# Shaping a minibinder against pyridoxal phosphate homeostasis protein

The binder covers a mostly helical surface of its target, pyridoxal phosphate homeostasis protein. Acidic side chains cluster in one part of this surface, while a tryptophan, leucines, alanines and a loop proline make up a more nonpolar part. The binder is a 63-residue miniprotein that meets the site with two helices.

Target sequence: MSIATNLAVIQKQIMASALKVNRDPASVKLIAVTKNVPAAGAIAAVAAGVADLGENRVQELCRKYPAVAGARWHMIGHLQSNKVKSVVGKVALVHSLDRWSLALELNRRSQEAGLVTPVLVQVNVAGEATKYGLPVDEVADFVAEAAALPGIAIQGLMTVAPLVEDPEEVRPVFRQLRQMAAQLKAVPGVKMEQLSMGMTNDFPVAIEEGSTMVRIGTAIFGSRQ

Starting binder: QLSSSELRSIRRKYKRKKKRYRDIKKIYDASVANGGDPKAIMRLLMAILRLKSEIKELEKMLQ

Here is the predicted structure of the unmutated complex.
């Protein structure tokens, strides 16, 4: 099926999930994940009305950025500090802020470029030792301290739930991220309004729990590898 | 009285906040010297003052 047809199916599922819990469907942003997708596929997604595109690797993002007009780019994958210069000025949002050294580098490069980089703080809610994200017990201090950095603007939180067969099993992960964001709304200098959570296998549950951004790749572009 | 595990956790937090303090202080000093945005300078100052207070409390716990 075409990329446009796949997007229409996904948008209907987003709408249904939001309406189930009396949420405005427009409050949920679809981020089309273009990892391992040629520029032509990304162009097709934009032509079908999905302007928000997500990339996992800086090199792919930089290659596609000039080739895909009309896109708002999201850095959703792990961002190495030495790649920050390549991202600042190209992205609408970095989802993967998970350590102080990255916050400092984002701040420095953004100030040098005369701009402010919007970010989400990535949280390892499930506590998996091999996964990226701040431990839950470090998030409040990190947000309070990073909010002081003038080159970044914290807009919310992001998490990657564990892969499970039944998405209901990860509902507590999404609920905890929402509850953490609610507790952090009082922190001066942050806009704790965005929850980037939910992917191809679990986004309906994530929307039911308050997700504002879902990151979907294979259901749109198919399995390319 | 604090356990060995609790003391290790407090020492880790203490070292982390000391580094955060030094990093933010450096950014603050540069912003003041270069005539940065007054609202940004105020946020940096408030973070510095909060960190100083928190570090002092952790020092008391570590004796």
């Amino acid at each position: 099926m075409s990329i446009a047809t796949n997007l229409a199916v996904i948008q209907k599922q987003i709408m249904a999930s939001a309406l189930k819990v009396n949420r405005d469907p427009a409050s949920v942003k679809l981020i089309a994940v273009t990892k391992n997708v040629p520029a032509a596929g990304a162009i097709a997604a934009v032509a079908a009305g999905v302007a928000d595109l997500g990339e996992n690797r800086v090199q792919e993002l930089c290659r596609k950025y000039p080739a895909v007009a009309g896109a708002r780019w999201h850095m959703i994958g792990h961002l190495q500090s030495n790649k920050v210069k390549s991202v600042v000025g190209k992205v609408a949002l970095v989802h993967s802020l998970d350590r102080w050294s990255l916050a400092l580098e984002l701040n420095r490069r953004s100030q040098e470029a005369g701009l402010v980089t919007p970010v989400l703080v990535q949280v390892n809610v499930a506590g998996e030792a091999t996964k990226y994200g701040l431990p839950v017990d470090e998030v409040a201090d990190f947000v309070a301290e990073a909010a002081a950095l003038p080159g970044i603007a914290i807009q919310g939180l992001m998490t990657v739930a564990p892969l499970v067969e039944d998405p209901e099993e990860v509902r507590p992960v999404f609920r905890q991220l929402r509850q953490m964001a609610a507790q952090l709304k009082a922190v001066p200098g942050v806009k704790m309004e965005q929850l980037s959570m939910g992917m191809t296998n679990d986004f309906p549950v994530a929307i039911e729990e308050g997700s504002t951004m879902v990151r979907i790749g294979t259901a749109i572009f198919g399995s390319r590898q | 009285q604090l356990s060995s595990s609790e003391l290790r956790s407090i020492r880790r937090k203490y070292k982390r906040k000391k580094k955060r303090y030094r990093d933010i202080k450096k950014i603050y000093d540069a912003s003041v010297a270069n005539g940065g945005d007054p609202k940004a300078i105020m946020r940096l100052l408030m973070a510095i003052l909060r960190l100083k207070s928190e570090i002092k409390e952790l020092e008391k716990m570590l004796q």

On binder helix 1, K13, R16, K17 and R20 form salt bridges with the acidic cluster, target E138, D141 and E145. Binder R20, D23 and I24 lie against target W100. On helix 2, L44 rests on target A148 and P150, and L51 on E145. Throughout, residues numbered 100 or above belong to the target.

Each round makes replacements in the baseline, the best binder so far, and is judged against it. All structures and effects on binding come from computation rather than experiment.

## 1. K13N and R16N

With K13N and R16N, predicted affinity falls. In the baseline, these helix 1 residues form salt bridges, K13 with target D141 and R16 with E138. Asparagine is shorter and neutral: N13 only grazes D141, and N16 has no lasting partner. Lost charge pairing is the likely cost, though the share of each position is unknown.

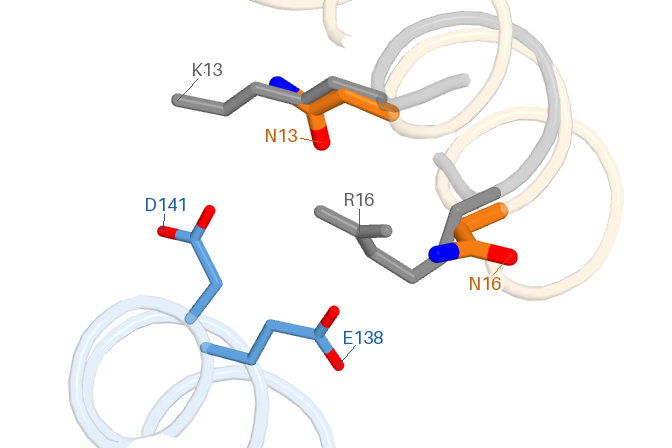
K13N and R16N beside target E138 and D141, with old side chains in gray, new ones in orange and target residues in blue. Throughout, dashed lines are the polar contacts of just the one model drawn; the text goes by what most predictions agree on, which may be fewer bonds.

## 2. R43Q and R50L

Together, R43Q and R50L are expected to hurt greatly. Both arginines sit on helix 2 and make only light contact, R43 with target A147, A148 and G189, and R50 with A144. The variant binds in a different modelled position, where neither new residue engages the target. Such faint contacts hardly explain the loss, although removing positive charge near an acidic surface may contribute.

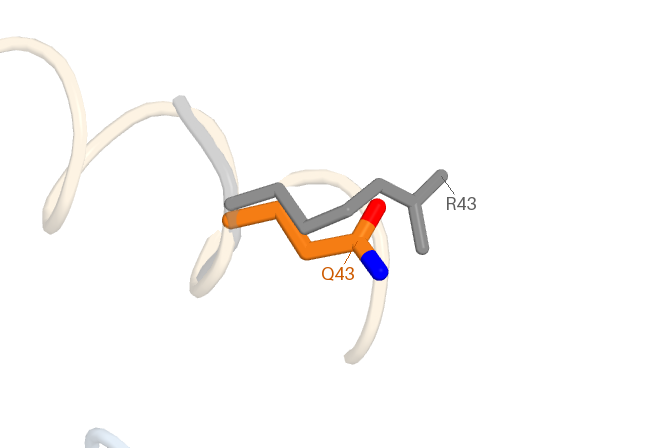
R43Q, with the baseline superimposed on the variant's pose and no target residue near enough to draw.

## 3. R43S and L51V

The pair R43S and L51V is computed to be strongly unfavorable. Serine lacks the reach that lets R43 brush target A147, A148 and G189. Valine shortens the side chain that rests on E145 and is less suited to a helix than leucine. Either could matter, but the variant cannot be placed reliably, so its contacts are unknown.

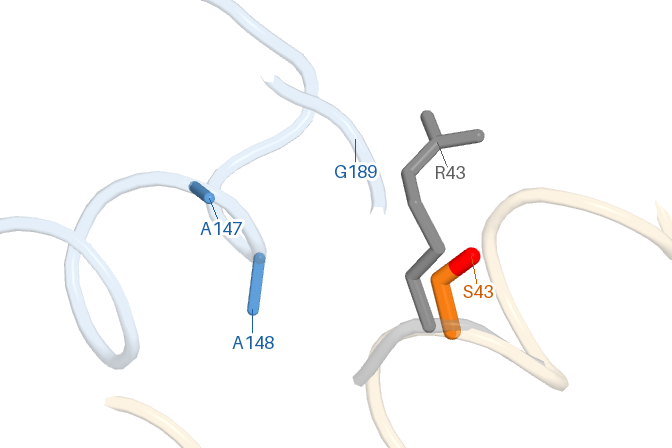
R43S overlaid on the baseline pose, near target A147, A148 and G189.

## 4. R16P, R20Q and E54S

Predicted affinity is far lower with R16P, R20Q and E54S. Baseline R16 pairs with target E138, while R20 lies against W100 and pairs with E145. The binder now shifts, and none of the new residues holds a contact. E54S removes a negative charge near target D141 and E145, but any relief is probably outweighed by the lost arginines and by a proline that interrupts the backbone hydrogen bonding of helix 1.

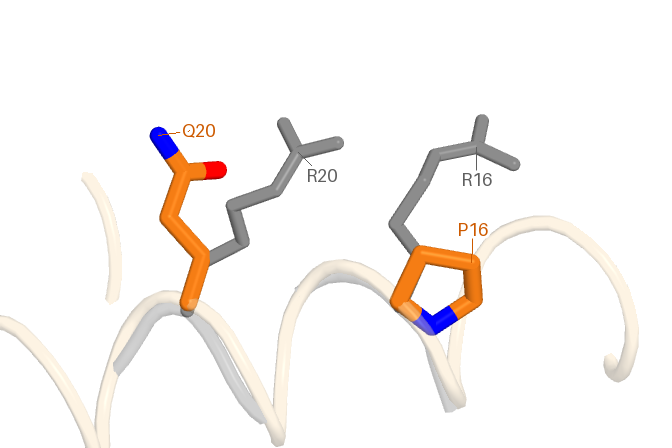
R20Q and R16P, with the baseline fitted to the variant's pose and no target residue in drawing range.

## 5. I24R, L44P and L51F

I24R, L44P and L51F are predicted to destabilize the complex severely. The original side chains all supply packing: I24 against target W100 and E145, L44 against A148 and P150, and L51 against E145. No dependable binding arrangement emerges for the variant. A charge at a packed position, a proline within helix 2 and a bulkier ring are all plausible causes.

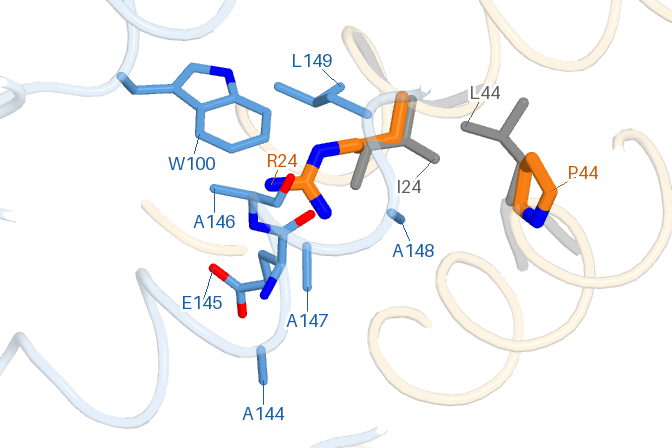
I24R and L44P overlaid on the baseline pose, with target W100 and A144 through L149.

## 6. K17E, R20Y and R50N

With K17E, R20Y and R50N, predicted affinity falls steeply. Baseline K17 bridges target D141 and E145, R20 also pairs with E145, and R50 skims A144. The variant sits differently, with no steady contact at these positions. Each replacement removes a positive charge and K17E adds a negative one, which probably makes the binder a poor match for the acidic cluster.

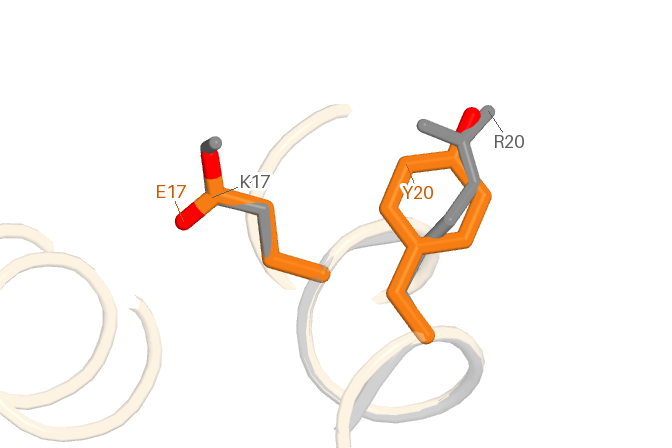
R20Y and K17E, with the baseline superimposed on the variant's pose and no target residue close enough to show.

## 7. I27H and R43Y

I27H combined with R43Y is expected to hurt badly. On helix 1, I27 lightly touches target L104, N107, L149 and P150, while R43 on helix 2 just reaches A147, A148 and G189. Histidine may be too polar for the largely nonpolar surroundings of position 27. The variant's placement is uncertain, however, so contacts cannot settle the cause.

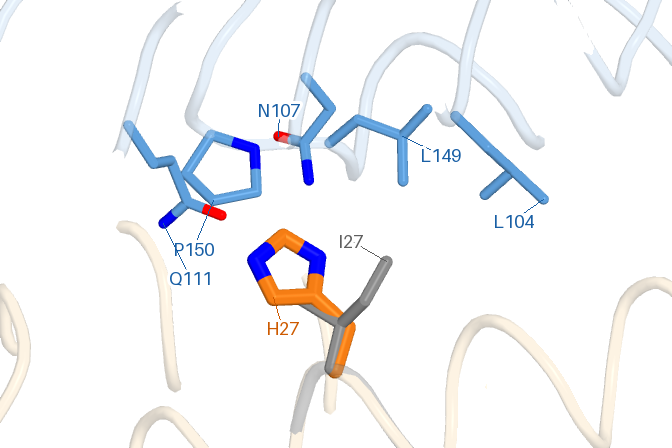
I27H overlaid on the baseline pose, among target L104, N107, Q111, L149 and P150.

## 8. K17R and D23F

Predicted affinity is much lower with K17R and D23F. Baseline D23, on helix 1, hydrogen bonds to target W100 and fits against W100 and L104, while K17 pairs with D141 and E145. The binder adopts another pose, and both positions lose their partners. Phenylalanine cannot reproduce the hydrogen bond, which makes it a natural suspect, but arginine's different shape could also matter even though it preserves the charge.

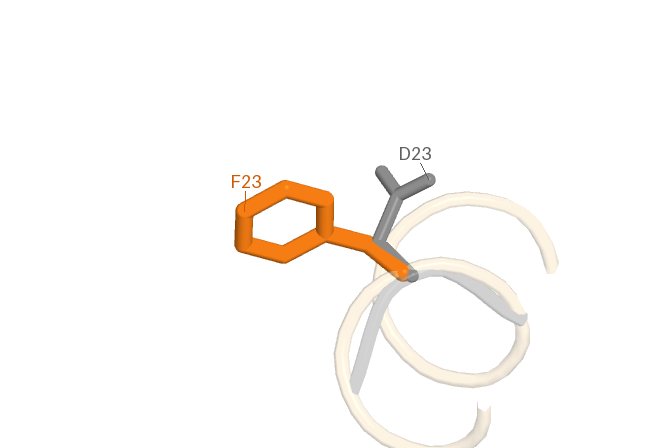
D23F, with the baseline fitted to the variant's pose and no target residue near enough to draw.

## 9. K13N, D23F and L51H

The set K13N, D23F and L51H is computed to be highly unfavorable. The binder is repositioned, losing the K13 salt bridge to target D141, the D23 hydrogen bond to W100 and the L51 packing against E145. The new residues form no steady contacts. D23F again accompanies a changed pose, which strengthens the suspicion without isolating its effect.

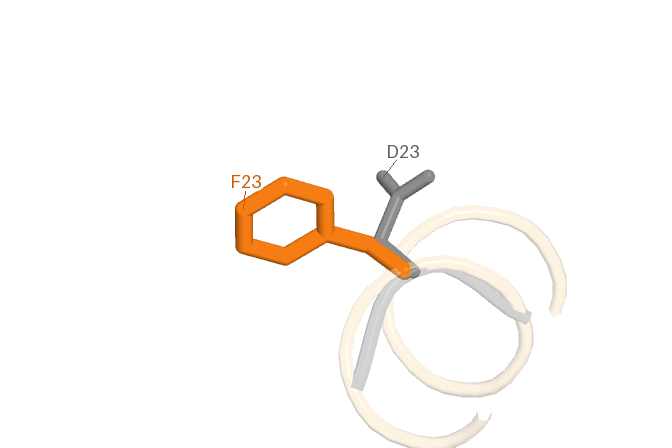
D23F in this variant's pose, with the baseline overlaid and no target residue in drawing range.

## 10. K13L and I24L

With K13L and I24L, predicted affinity falls sharply. Leucine at position 13 cannot form lysine's salt bridge with target D141. At position 24, which lies against W100 and E145, leucine keeps the size and nonpolar character of isoleucine but moves the branch point. The lost charge seems the likelier problem, though there is no trustworthy pose in which to check.

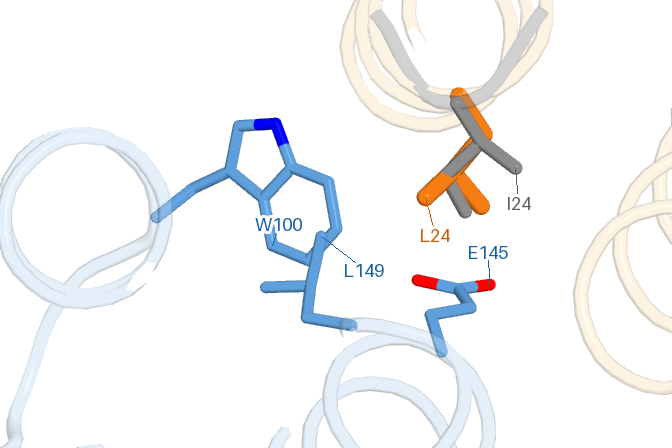
I24L with target W100, E145 and L149.

## 11. I24L, A40I and E54W

With I24L, A40I and E54W, predicted affinity rises. L24 stays against target W100 and exchanges E145 for L149, a better chemical match for a hydrocarbon side chain. On helix 2, I40 packs against P150, which alanine scarcely reaches. W54 has no steady target contact, so any benefit there probably comes from removing glutamate's repulsion with D141 and E145. Elsewhere, binder R20 loses its packing against E145, and L44 against P150.

No single replacement can take the credit, but I24L is evidently tolerated here, which points toward K13L as the difficulty in round 10. All three replacements enter the baseline.

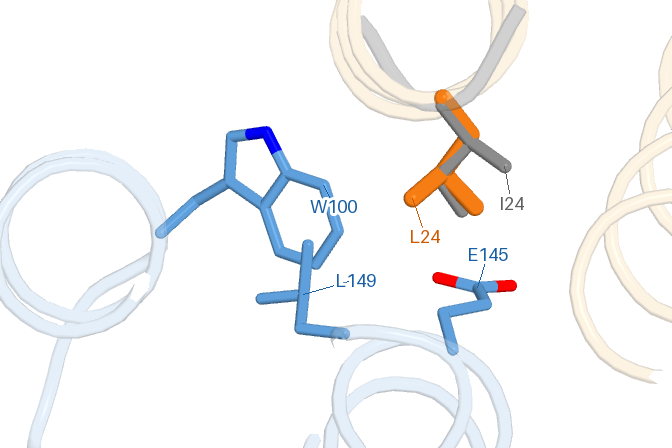
I24L in this variant, beside target W100, E145 and L149.

## 12. K17Y, D23W and A47F

K17Y, D23W and A47F are predicted to destabilize the complex greatly. Large aromatic groups take the place of K17, which pairs with target D141 and E145, of D23, which hydrogen bonds to W100, and of A47, which grazes A148. Lost polar interactions and crowding are both reasonable explanations, but the variant cannot be located on the target with confidence.

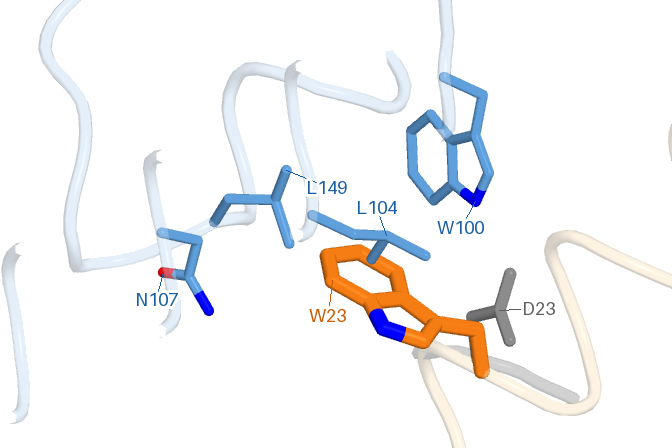
D23W overlaid on the baseline pose, with target W100, L104, N107 and L149.

## 13. A47F and R50K

Predicted affinity is far lower with A47F and R50K. On helix 2, F47 lies against target A144 and A148, where alanine has only a glancing contact with A148, and binder R20 regains its packing against E145. However, R50 forms salt bridges with D141 and E145 in the current baseline, and K50 keeps neither. Lysine may lack the necessary reach, or the nearby ring may disturb the fit. Added packing does not guarantee a better design.

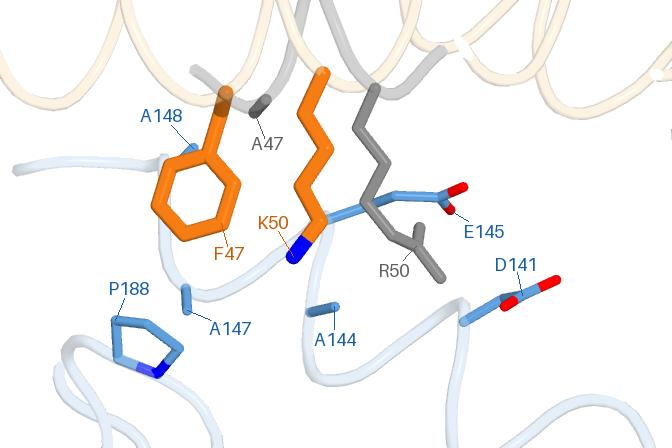
A47F and R50K with target D141, A144, E145, A147, A148 and P188.

## 14. A47T and K56A

The pair A47T and K56A is expected to help. T47 fits against target E145 and A148, extending alanine's light touch, and binder R20 recovers its packing against E145. Threonine plausibly fills a small gap without the bulk of phenylalanine. Position 56, also on helix 2, has no steady target contact before or after, although an indirect effect remains possible. Both replacements are carried forward.

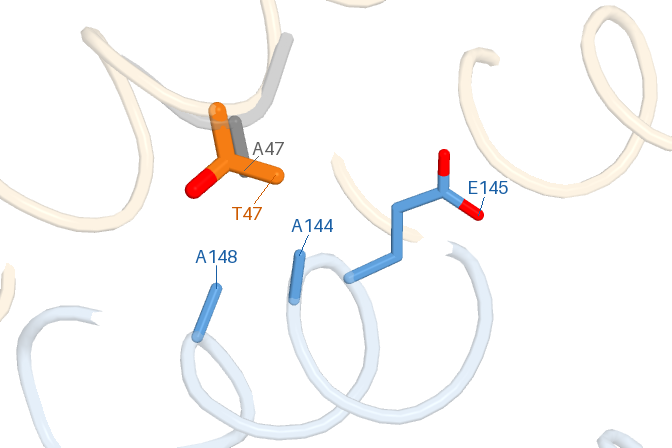
A47T beside target A144, E145 and A148.

## 15. R22K, I41V and L51T

R22K, I41V and L51T are computed to be unfavorable. Position 22 on helix 1 and position 41 on helix 2 do not engage the target in either design. L51 rests against target E145, whereas the shorter, more polar T51 does not, and binder L24 also loses its packing against L149. The contacts suggest L51T as the main cause, without excluding effects within the binder from the other two.

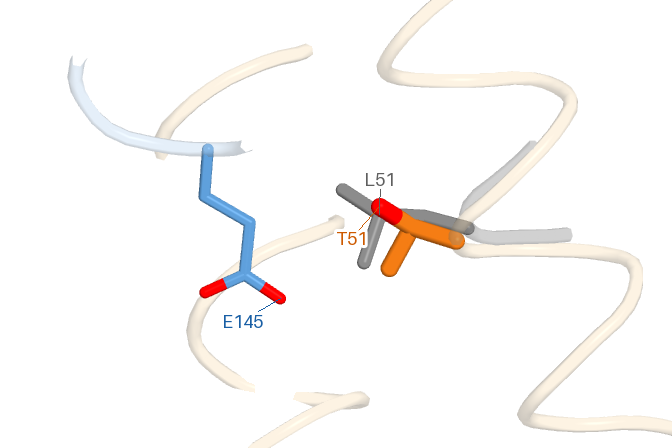
L51T beside target E145.

## 16. R16E and R20I

With R16E and R20I, predicted affinity falls a long way. E16 gives up arginine's packing and salt bridge with target E138. I20 still lies against W100 and E145 but cannot form a salt bridge. Binder K13 and K17 also lose their pairing with D141, while W54 gains packing there. Nonpolar contact appears to be a poor substitute for charge pairing in this region.

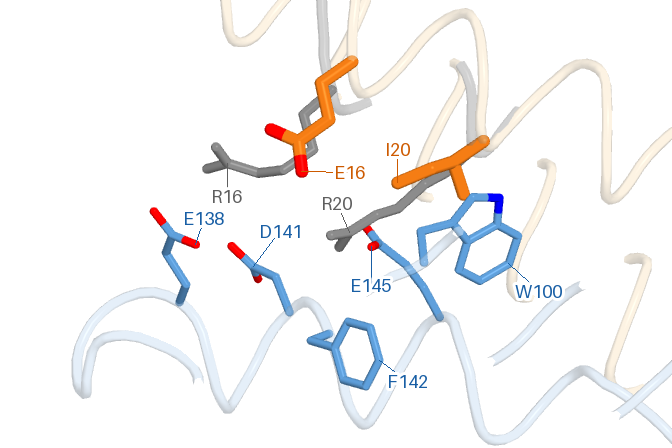
R20I and R16E with target W100, E138, D141, F142 and E145.

## 17. R16K, D23L and I27L

R16K, D23L and I27L are expected to hurt severely. In the baseline, R16 lies along target E138 and pairs with it, D23 hydrogen bonds to W100, and I27 rests on P150. The variant has no reliable placement. Leucine's side chain cannot supply the hydrogen bond, which fits the other results at position 23, but the two conservative replacements may also contribute.

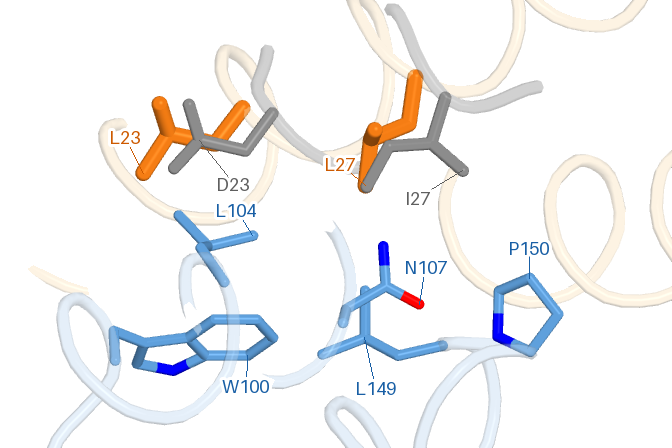
D23L and I27L overlaid on the baseline pose, with target W100, L104, N107, L149 and P150.

## The resulting design

The best design comes from round 14 and carries I24L, A40I, A47T, E54W and K56A. Its predicted affinity is far higher than that of the starting binder, and its interface is modelled with confidence.

Final binder: QLSSSELRSIRRKYKRKKKRYRDLKKIYDASVANGGDPKIIMRLLMTILRLKSWIAELEKMLQ

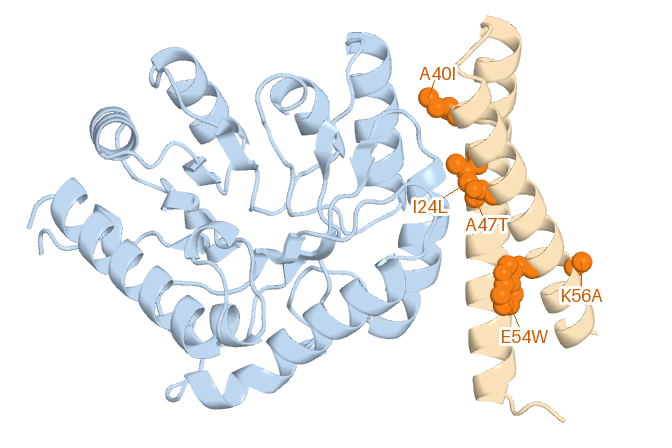
The whole final complex, with the target in pale blue, the binder in pale orange and side chains that differ from the start as orange spheres.

## What this target wants from a binder

The predictions favor long, positive side chains facing the acidic cluster: binder K13 with target D141, R16 with E138, K17 with D141 and E145, and R20 with E145. Around target W100, they favor a small hydrogen bond acceptor at binder position 23, along with packing from R20 and from L24, which also reaches L149.

The rest of the modelled interface relies mainly on medium-sized side chains. Binder I27 and I40 meet target P150, L44 and T47 meet A148, and T47 and L51 meet E145, while the longer R43 lies against A148 and G189. A neutral residue appears preferable to glutamate at position 54.

The predictions disfavor removing or reversing positive charge near the acidic cluster, putting proline in either helix, making position 23 hydrophobic, placing a large ring at 47 and shortening L51. Because every round changes several residues, each of these preferences is an inference from combined effects.